The target was a DUF1653 domain-containing protein from Acetobacteraceae.

Target sequence: MSEQTSQNATNEQTEHPRPGLYRHYKGGLYTVICVGQHSETEEWLVTYRSEALGSYWVRPLSMWQQSVNGVPRFAYIGEDEQKNRGV

Starting minibinder sequence: MTPEQRRLARRARRLLRQLLREVERNGASSKRSRRLANEIAKIAYALRGANAGPDGAPLRIDPSEDQ

Folding the sequences together gives this model.
Amino acid sequence: MSEQTSQNATNEQTEHPRPGLYRHYKGGLYTVICVGQHSETEEWLVTYRSEALGSYWVRPLSMWQQSVNGVPRFAYIGEDEQKNRGV
Amino acid sequence: MTPEQRRLARRARRLLRQLLREVERNGASSKRSRRLANEIAKIAYALRGANAGPDGAPLRIDPSEDQ
């Protein structure tokens, strides 16, 4: 019988990207600023910054969560979550 | 592209500047940060067609550009 310690992933079942650093599948870094909801359509949209360009972008959450050729379009890094880059 | 879309884009830039200040001062979870993000989401939803492309590309907002 396998014993799974699947506690770490379930806390993030809210489907909302956490504010913080993400890696784009092409290698670029982006920071999620905030997530907003269109109250009438109930669609969520992600407001974020390109760290390379300094520009800001908004896209639907559904597109934020897409995969491209089996790779997540944006993968959470959690850079400033712990305040420590190495412990 | 349309004049109406341009007005929405200008409004989104003003709101984004306010959101960035609010997040810096009070964090992304503050009530005002969430309200500003919700307004930006409404504008981005309305401007979806302005980013013509097969992937429904993201809407760019440049907070330093007023025109």

All structures and outcomes described here were computed predictions, not experimental measurements.

The first mutant combined L20S and L59M, and its predicted binding deteriorated sharply. In the starting binder, Leu20 rested against target Ile33 and Tyr56, while Leu59 formed a backbone hydrogen bond with target Val58. The mutant could not be placed reliably on the target. Putting a small, polar serine against a hydrophobic patch was a plausible cause, although the swaps were not separated.

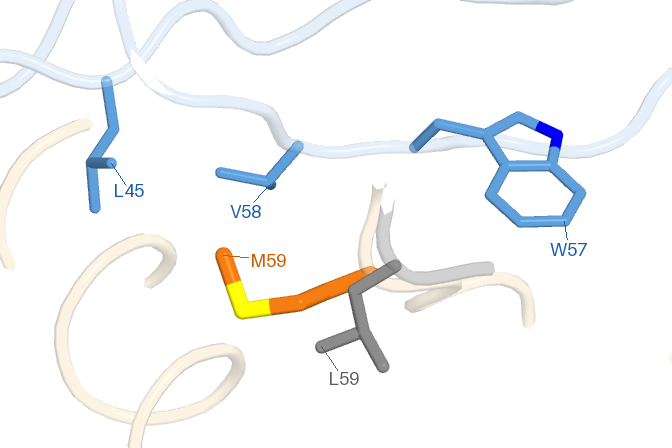
L59M beside target Leu45, Trp57 and Val58, with the old side chain in gray, the new one in orange and target residues in blue. Throughout, dashed lines are the polar contacts of just the one model drawn; the description keeps to bonds found in a majority of the models.

The P63L mutant outperformed the starting design in predicted binding and became the current lead. Both proline and leucine at this binder loop position lay against target Tyr56. The longer, more flexible leucine may have fitted the aromatic ring better.

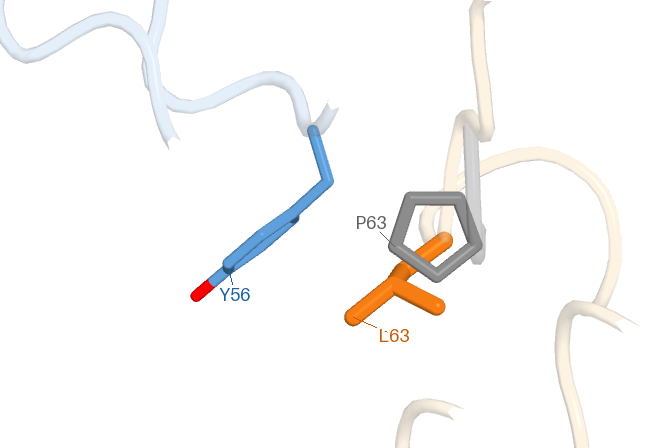
P63L beside target Tyr56.

Carrying E24R and L59G, the binder was expected to attach less firmly, and the pair was dropped. Position 24, in its first helix, made no consistent contact before or after. In its strand, Gly59 only grazed target Val58, without the former backbone hydrogen bond. Binder Tyr45 traded target Thr41 for Glu43 and Leu45, while binder Arg48 and Pro58 lost contact with target Pro60 and Trp57, respectively. Glycine's flexibility may have loosened the strand pairing.

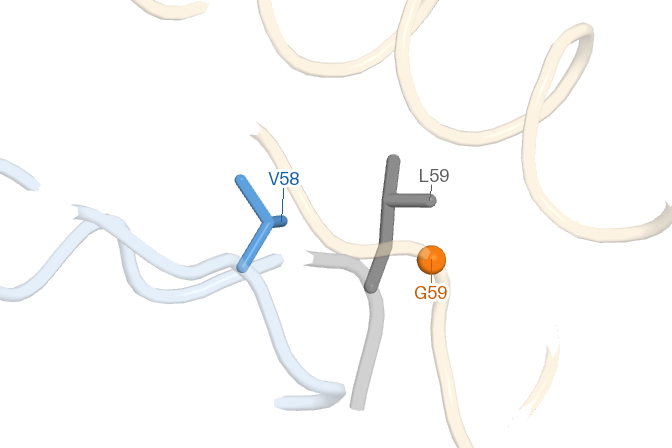
L59G beside target Val58.

For A28H with S33Y, the computed verdict was a gain, and both swaps were kept. In a binder loop, His28 met target Pro19 as alanine had. In the second helix, where Ser33 had only brushed target Cys34, Tyr33 packed against it and hydrogen-bonded to the backbone of target Ile33. Tyrosine's reach offered an explanation, though histidine may also have contributed.

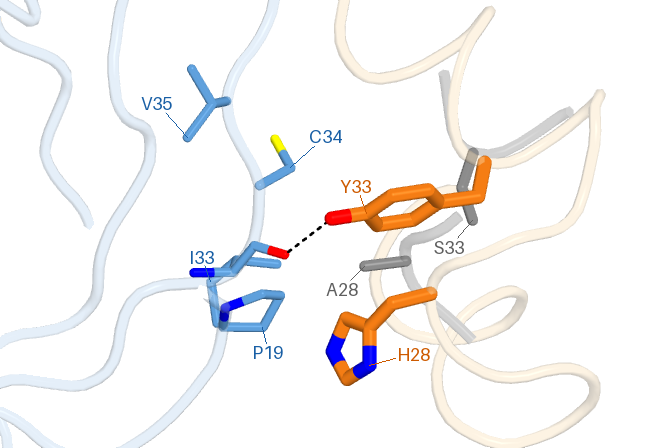
A28H and S33Y with target Pro19, Ile33, Cys34 and Val35.

With K42I and Y45H, predicted binding held steady, and the current lead was retained. Both positions, in the binder's second helix, still touched target His38, but His45 lacked the tyrosine's contacts with target Thr41 and Glu43. Those contacts apparently mattered little, unless isoleucine offset their loss.

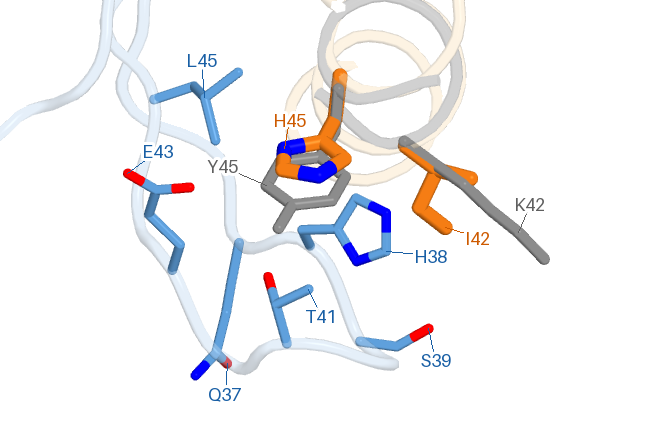
Y45H and K42I near target His38, Thr41 and Glu43.

The mutant bearing Y33K and R60E fell far short of the current lead in modelled binding. Binder Lys33 lost the hydrogen bond to target Ile33 and the packing against target Cys34, whereas binder Glu60 stayed against target Trp57, as arginine had. The lost contacts, the charge reversal on the strand, or both could have been responsible.

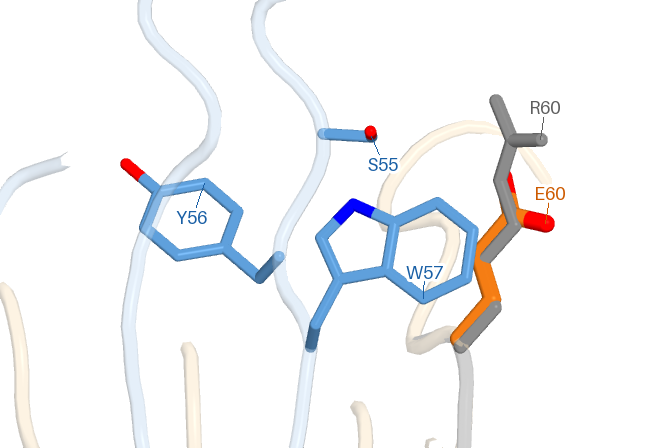
R60E beside target Ser55, Tyr56 and Trp57.

With A41V and L59G, the binder was predicted to hold the target less firmly. Val41, in its second helix, kept alanine's contacts with target Gly36, Gln37 and Leu45, but binder Gly59 again lost the backbone bond to target Val58. The binder shifted, parting its Leu19 and Tyr33 from target Ile33 and its Pro58 from target Trp57. A looser strand or crowding by valine could have caused this movement.

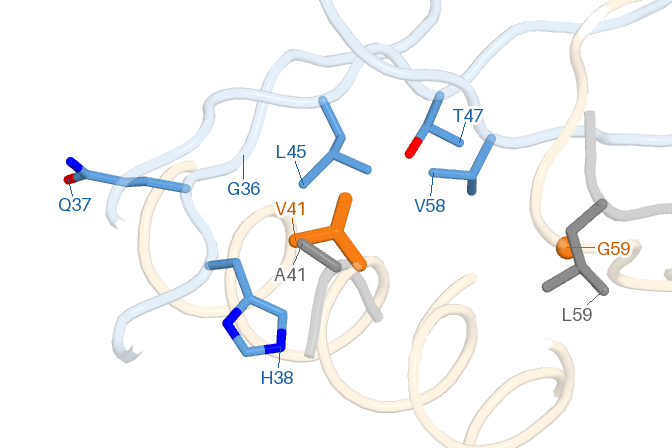
A41V and L59G near target Gly36, Gln37, Leu45 and Val58.

The verdict on A41S with I61E was a large predicted loss. Binder Ala41 had sat against target Gly36, Gln37 and Leu45, and binder Ile61 had paired with the backbone of target Tyr56 while touching Val58. No dependable arrangement of the mutant complex emerged. Both swaps brought polar groups to largely nonpolar sites, where shedding water was probably costly.

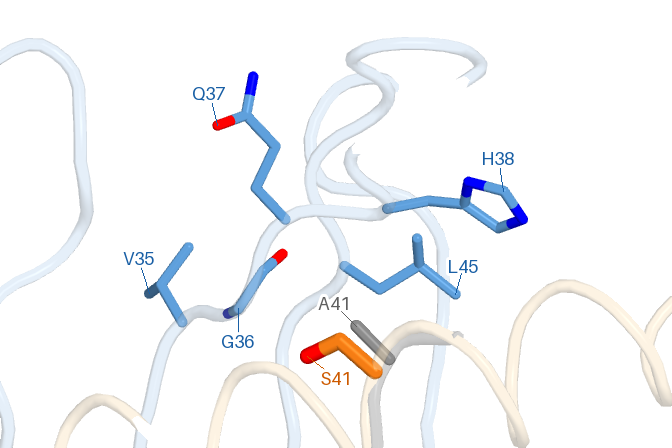
A41S, laid onto the earlier design's pose, near target Gly36, Gln37 and Leu45.

Under R60M alone, predicted binding deteriorated. On the binder's strand, methionine kept arginine's contact with target Trp57 and added one with Ser55, yet binder Pro58 lost target Trp57 and binder Ile61 lost target Val58. A local addition thus came with losses along the strand, suggesting that arginine supported its seating better.

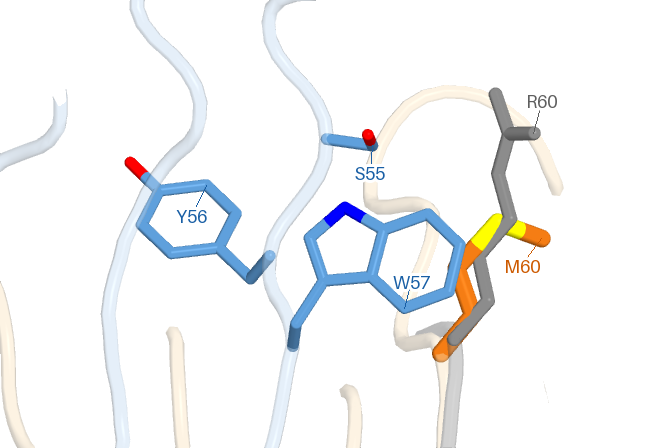
R60M beside target Ser55, Tyr56 and Trp57.

The mutant with A37G and P58Y surpassed the current lead in predicted binding and replaced it. Binder Pro58 had touched target Trp57 and Arg59. Tyrosine instead packed against target Glu43, Leu45 and Pro60, hydrogen-bonded to Glu43 and paired with the backbone of Val58, plausibly through the amide hydrogen that proline lacks. Binder Leu59 took over from Ile61 in packing against target Val58. In the second helix, Gly37 only skimmed target Cys34 and Gly36, where alanine had rested on Cys34. The contacts pointed to tyrosine, but its effect was not isolated.

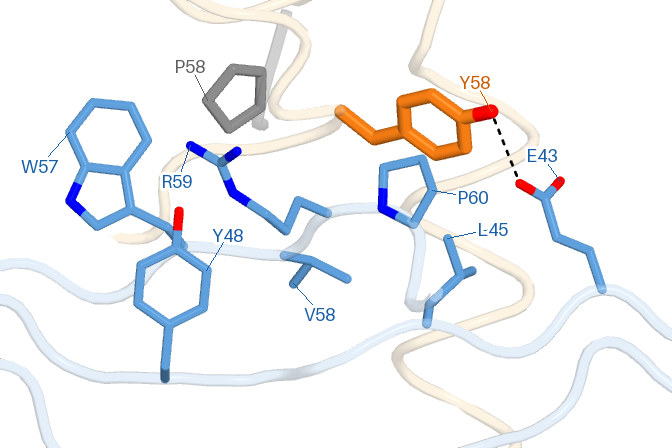
P58Y among target Glu43, Leu45, Trp57, Val58, Arg59 and Pro60.

Carrying A44I and A57Q, the binder was expected to attach far less firmly. Its helix position 44 still met target Val58, and its loop position 57 still met target Trp57. Binder Ile61 gained packing against target Tyr56, but binder Tyr58 and Leu59 lost theirs against target Glu43 and Val58, respectively. Isoleucine may have overfilled a tight space, although glutamine could not be excluded as the cause.

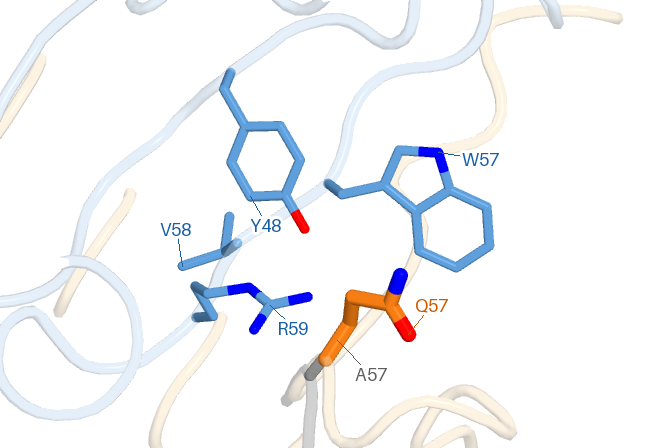
A57Q near target Tyr48, Trp57, Val58 and Arg59.

For L16V with K42L, the computed verdict was neutral, and neither swap was kept. Val16, in the binder's first helix, still reached target Tyr56, and binder Leu42 still reached target His38. Binder Ile61 gained packing with target Tyr56 as binder Leu59 lost it with target Val58. A smaller hydrophobic residue seemed adequate at position 16.

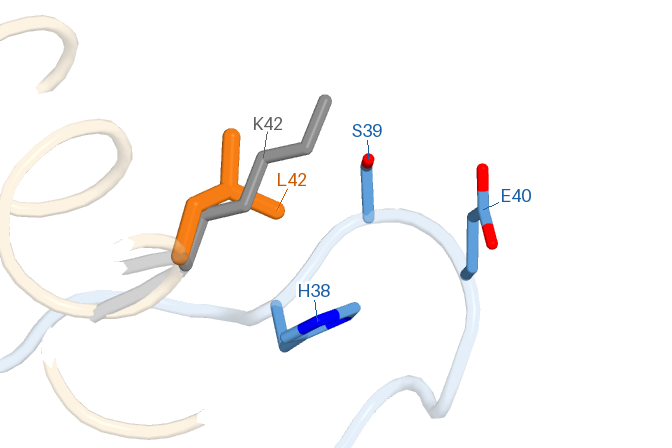
K42L beside target His38, Ser39 and Glu40.

With I40P, predicted binding deteriorated severely. Either residue at this binder position made only glancing contact with target Thr47 and Val58, and binder Ile61 even gained packing against target Tyr56, so the contacts did not explain the result. Proline interrupts helical hydrogen bonding and probably destabilized the second helix.

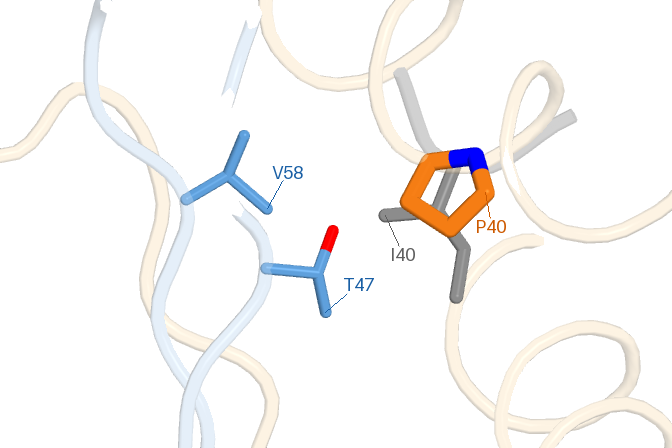
I40P near target Thr47 and Val58.

The mutant pairing K42Y with Y58W paralleled the current lead in modelled binding and was not adopted. Binder Tyr42 kept target His38 and added packing and a hydrogen bond with Glu40. Binder Trp58 preserved the contacts with target Leu45, Val58 and Pro60 but lost Glu43. The changes may have cancelled, or each may have mattered little.

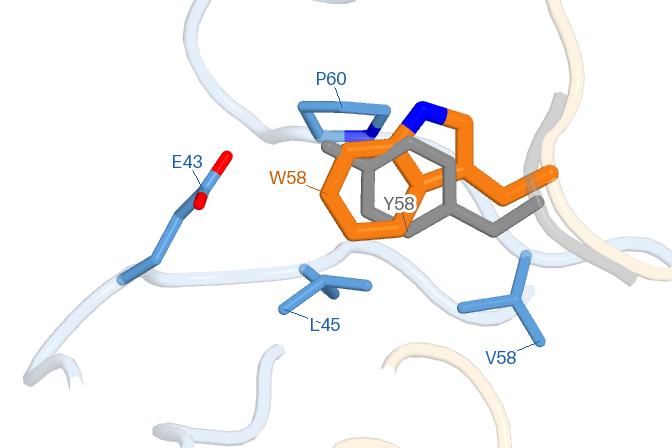
Y58W among target Glu43, Leu45, Val58 and Pro60.

Bearing Y45I and R60Q, the binder was predicted to attach about as firmly as before, so the current lead stood. Its Ile45 retained target His38 and exchanged Thr41 for Leu45, while its Gln60 remained against target Trp57. A positive charge at position 60 therefore appeared dispensable, at least in this combination.

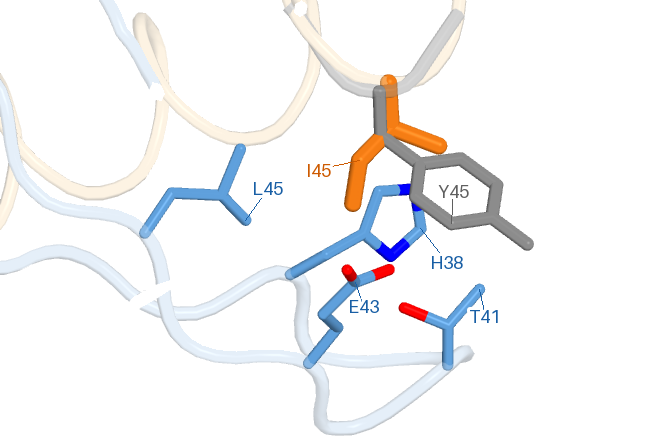
Y45I near target His38, Thr41, Glu43 and Leu45.

The predicted verdict on Y33V with D55N was neutral, and the pair was set aside. Binder Val33 lost the hydrogen bond to target Ile33 and scarcely reached Cys34, although binder His28 now met target Ile33. In a binder loop, the salt bridges from Asp55 to target Arg59 and Arg73 gave way to a backbone hydrogen bond with Arg59. Neither the tyrosine's bond nor the salt bridges seemed essential.

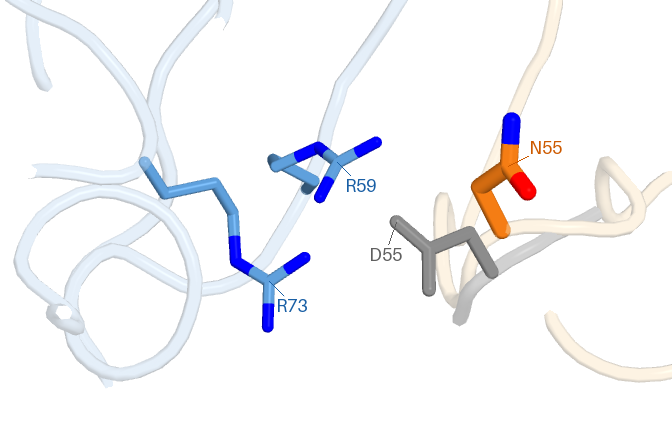
D55N beside target Arg59 and Arg73.

With E24R alone, predicted binding held steady, and the swap was not kept. Binder Glu24 had lightly touched target Gly86, and arginine found no lasting partner. This suggested that L59G had caused the loss when the two were paired in an earlier design.

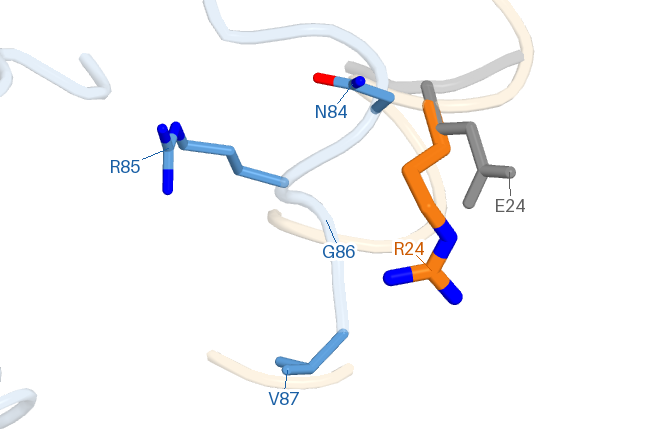
E24R near target Asn84, Arg85, Gly86 and Val87.

The best design overall carried A28H, S33Y, A37G, P58Y and P63L. Its predicted binding was far better than that of the starting design, and its interface was modelled with confidence.

Final sequence: MTPEQRRLARRARRLLRQLLREVERNGHSSKRYRRLGNEIAKIAYALRGANAGPDGAYLRIDLSEDQ

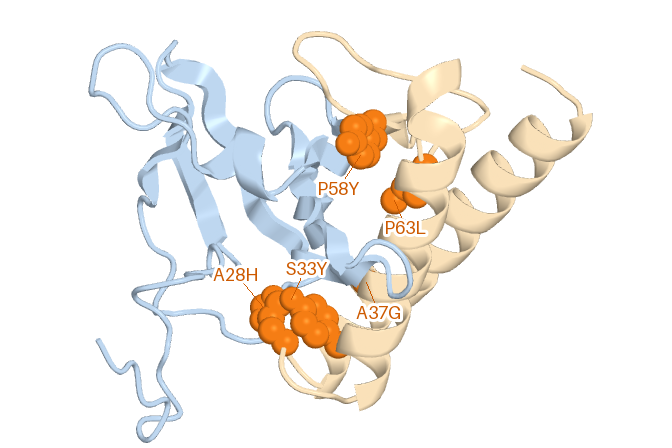
The final complex, with the target in pale blue, the binder in pale orange and side chains that differ from the start as orange spheres.

Taken together, the predictions favored a binder whose strand paired, through positions 58, 59 and 61, with the backbone of target Tyr56 and Val58. An aromatic residue at binder position 58 suited target Leu45 and Pro60, and leucine at 63, against target Tyr56, was the only gain traced to a single swap. On the binder's helices, the favored design placed hydrophobic residues at 16, 19 and 20 over target Ile33, Cys34 and Tyr56, small residues at 37, 41 and 44, and Asn38 against the backbone of target Gln37. Tyrosine at binder position 33 accompanied a gain, though valine was tolerated, and positions 24, 42 and 45 accepted different side chains.

The predictions disfavored proline within the binder's second helix, methionine in place of its Arg60 and, probably, glycine at 59. On the weaker evidence of paired swaps, they also argued against polar residues at binder positions 20, 41 and 61, added bulk at 41, 44 or 57, lysine at 33 and glutamate at 60.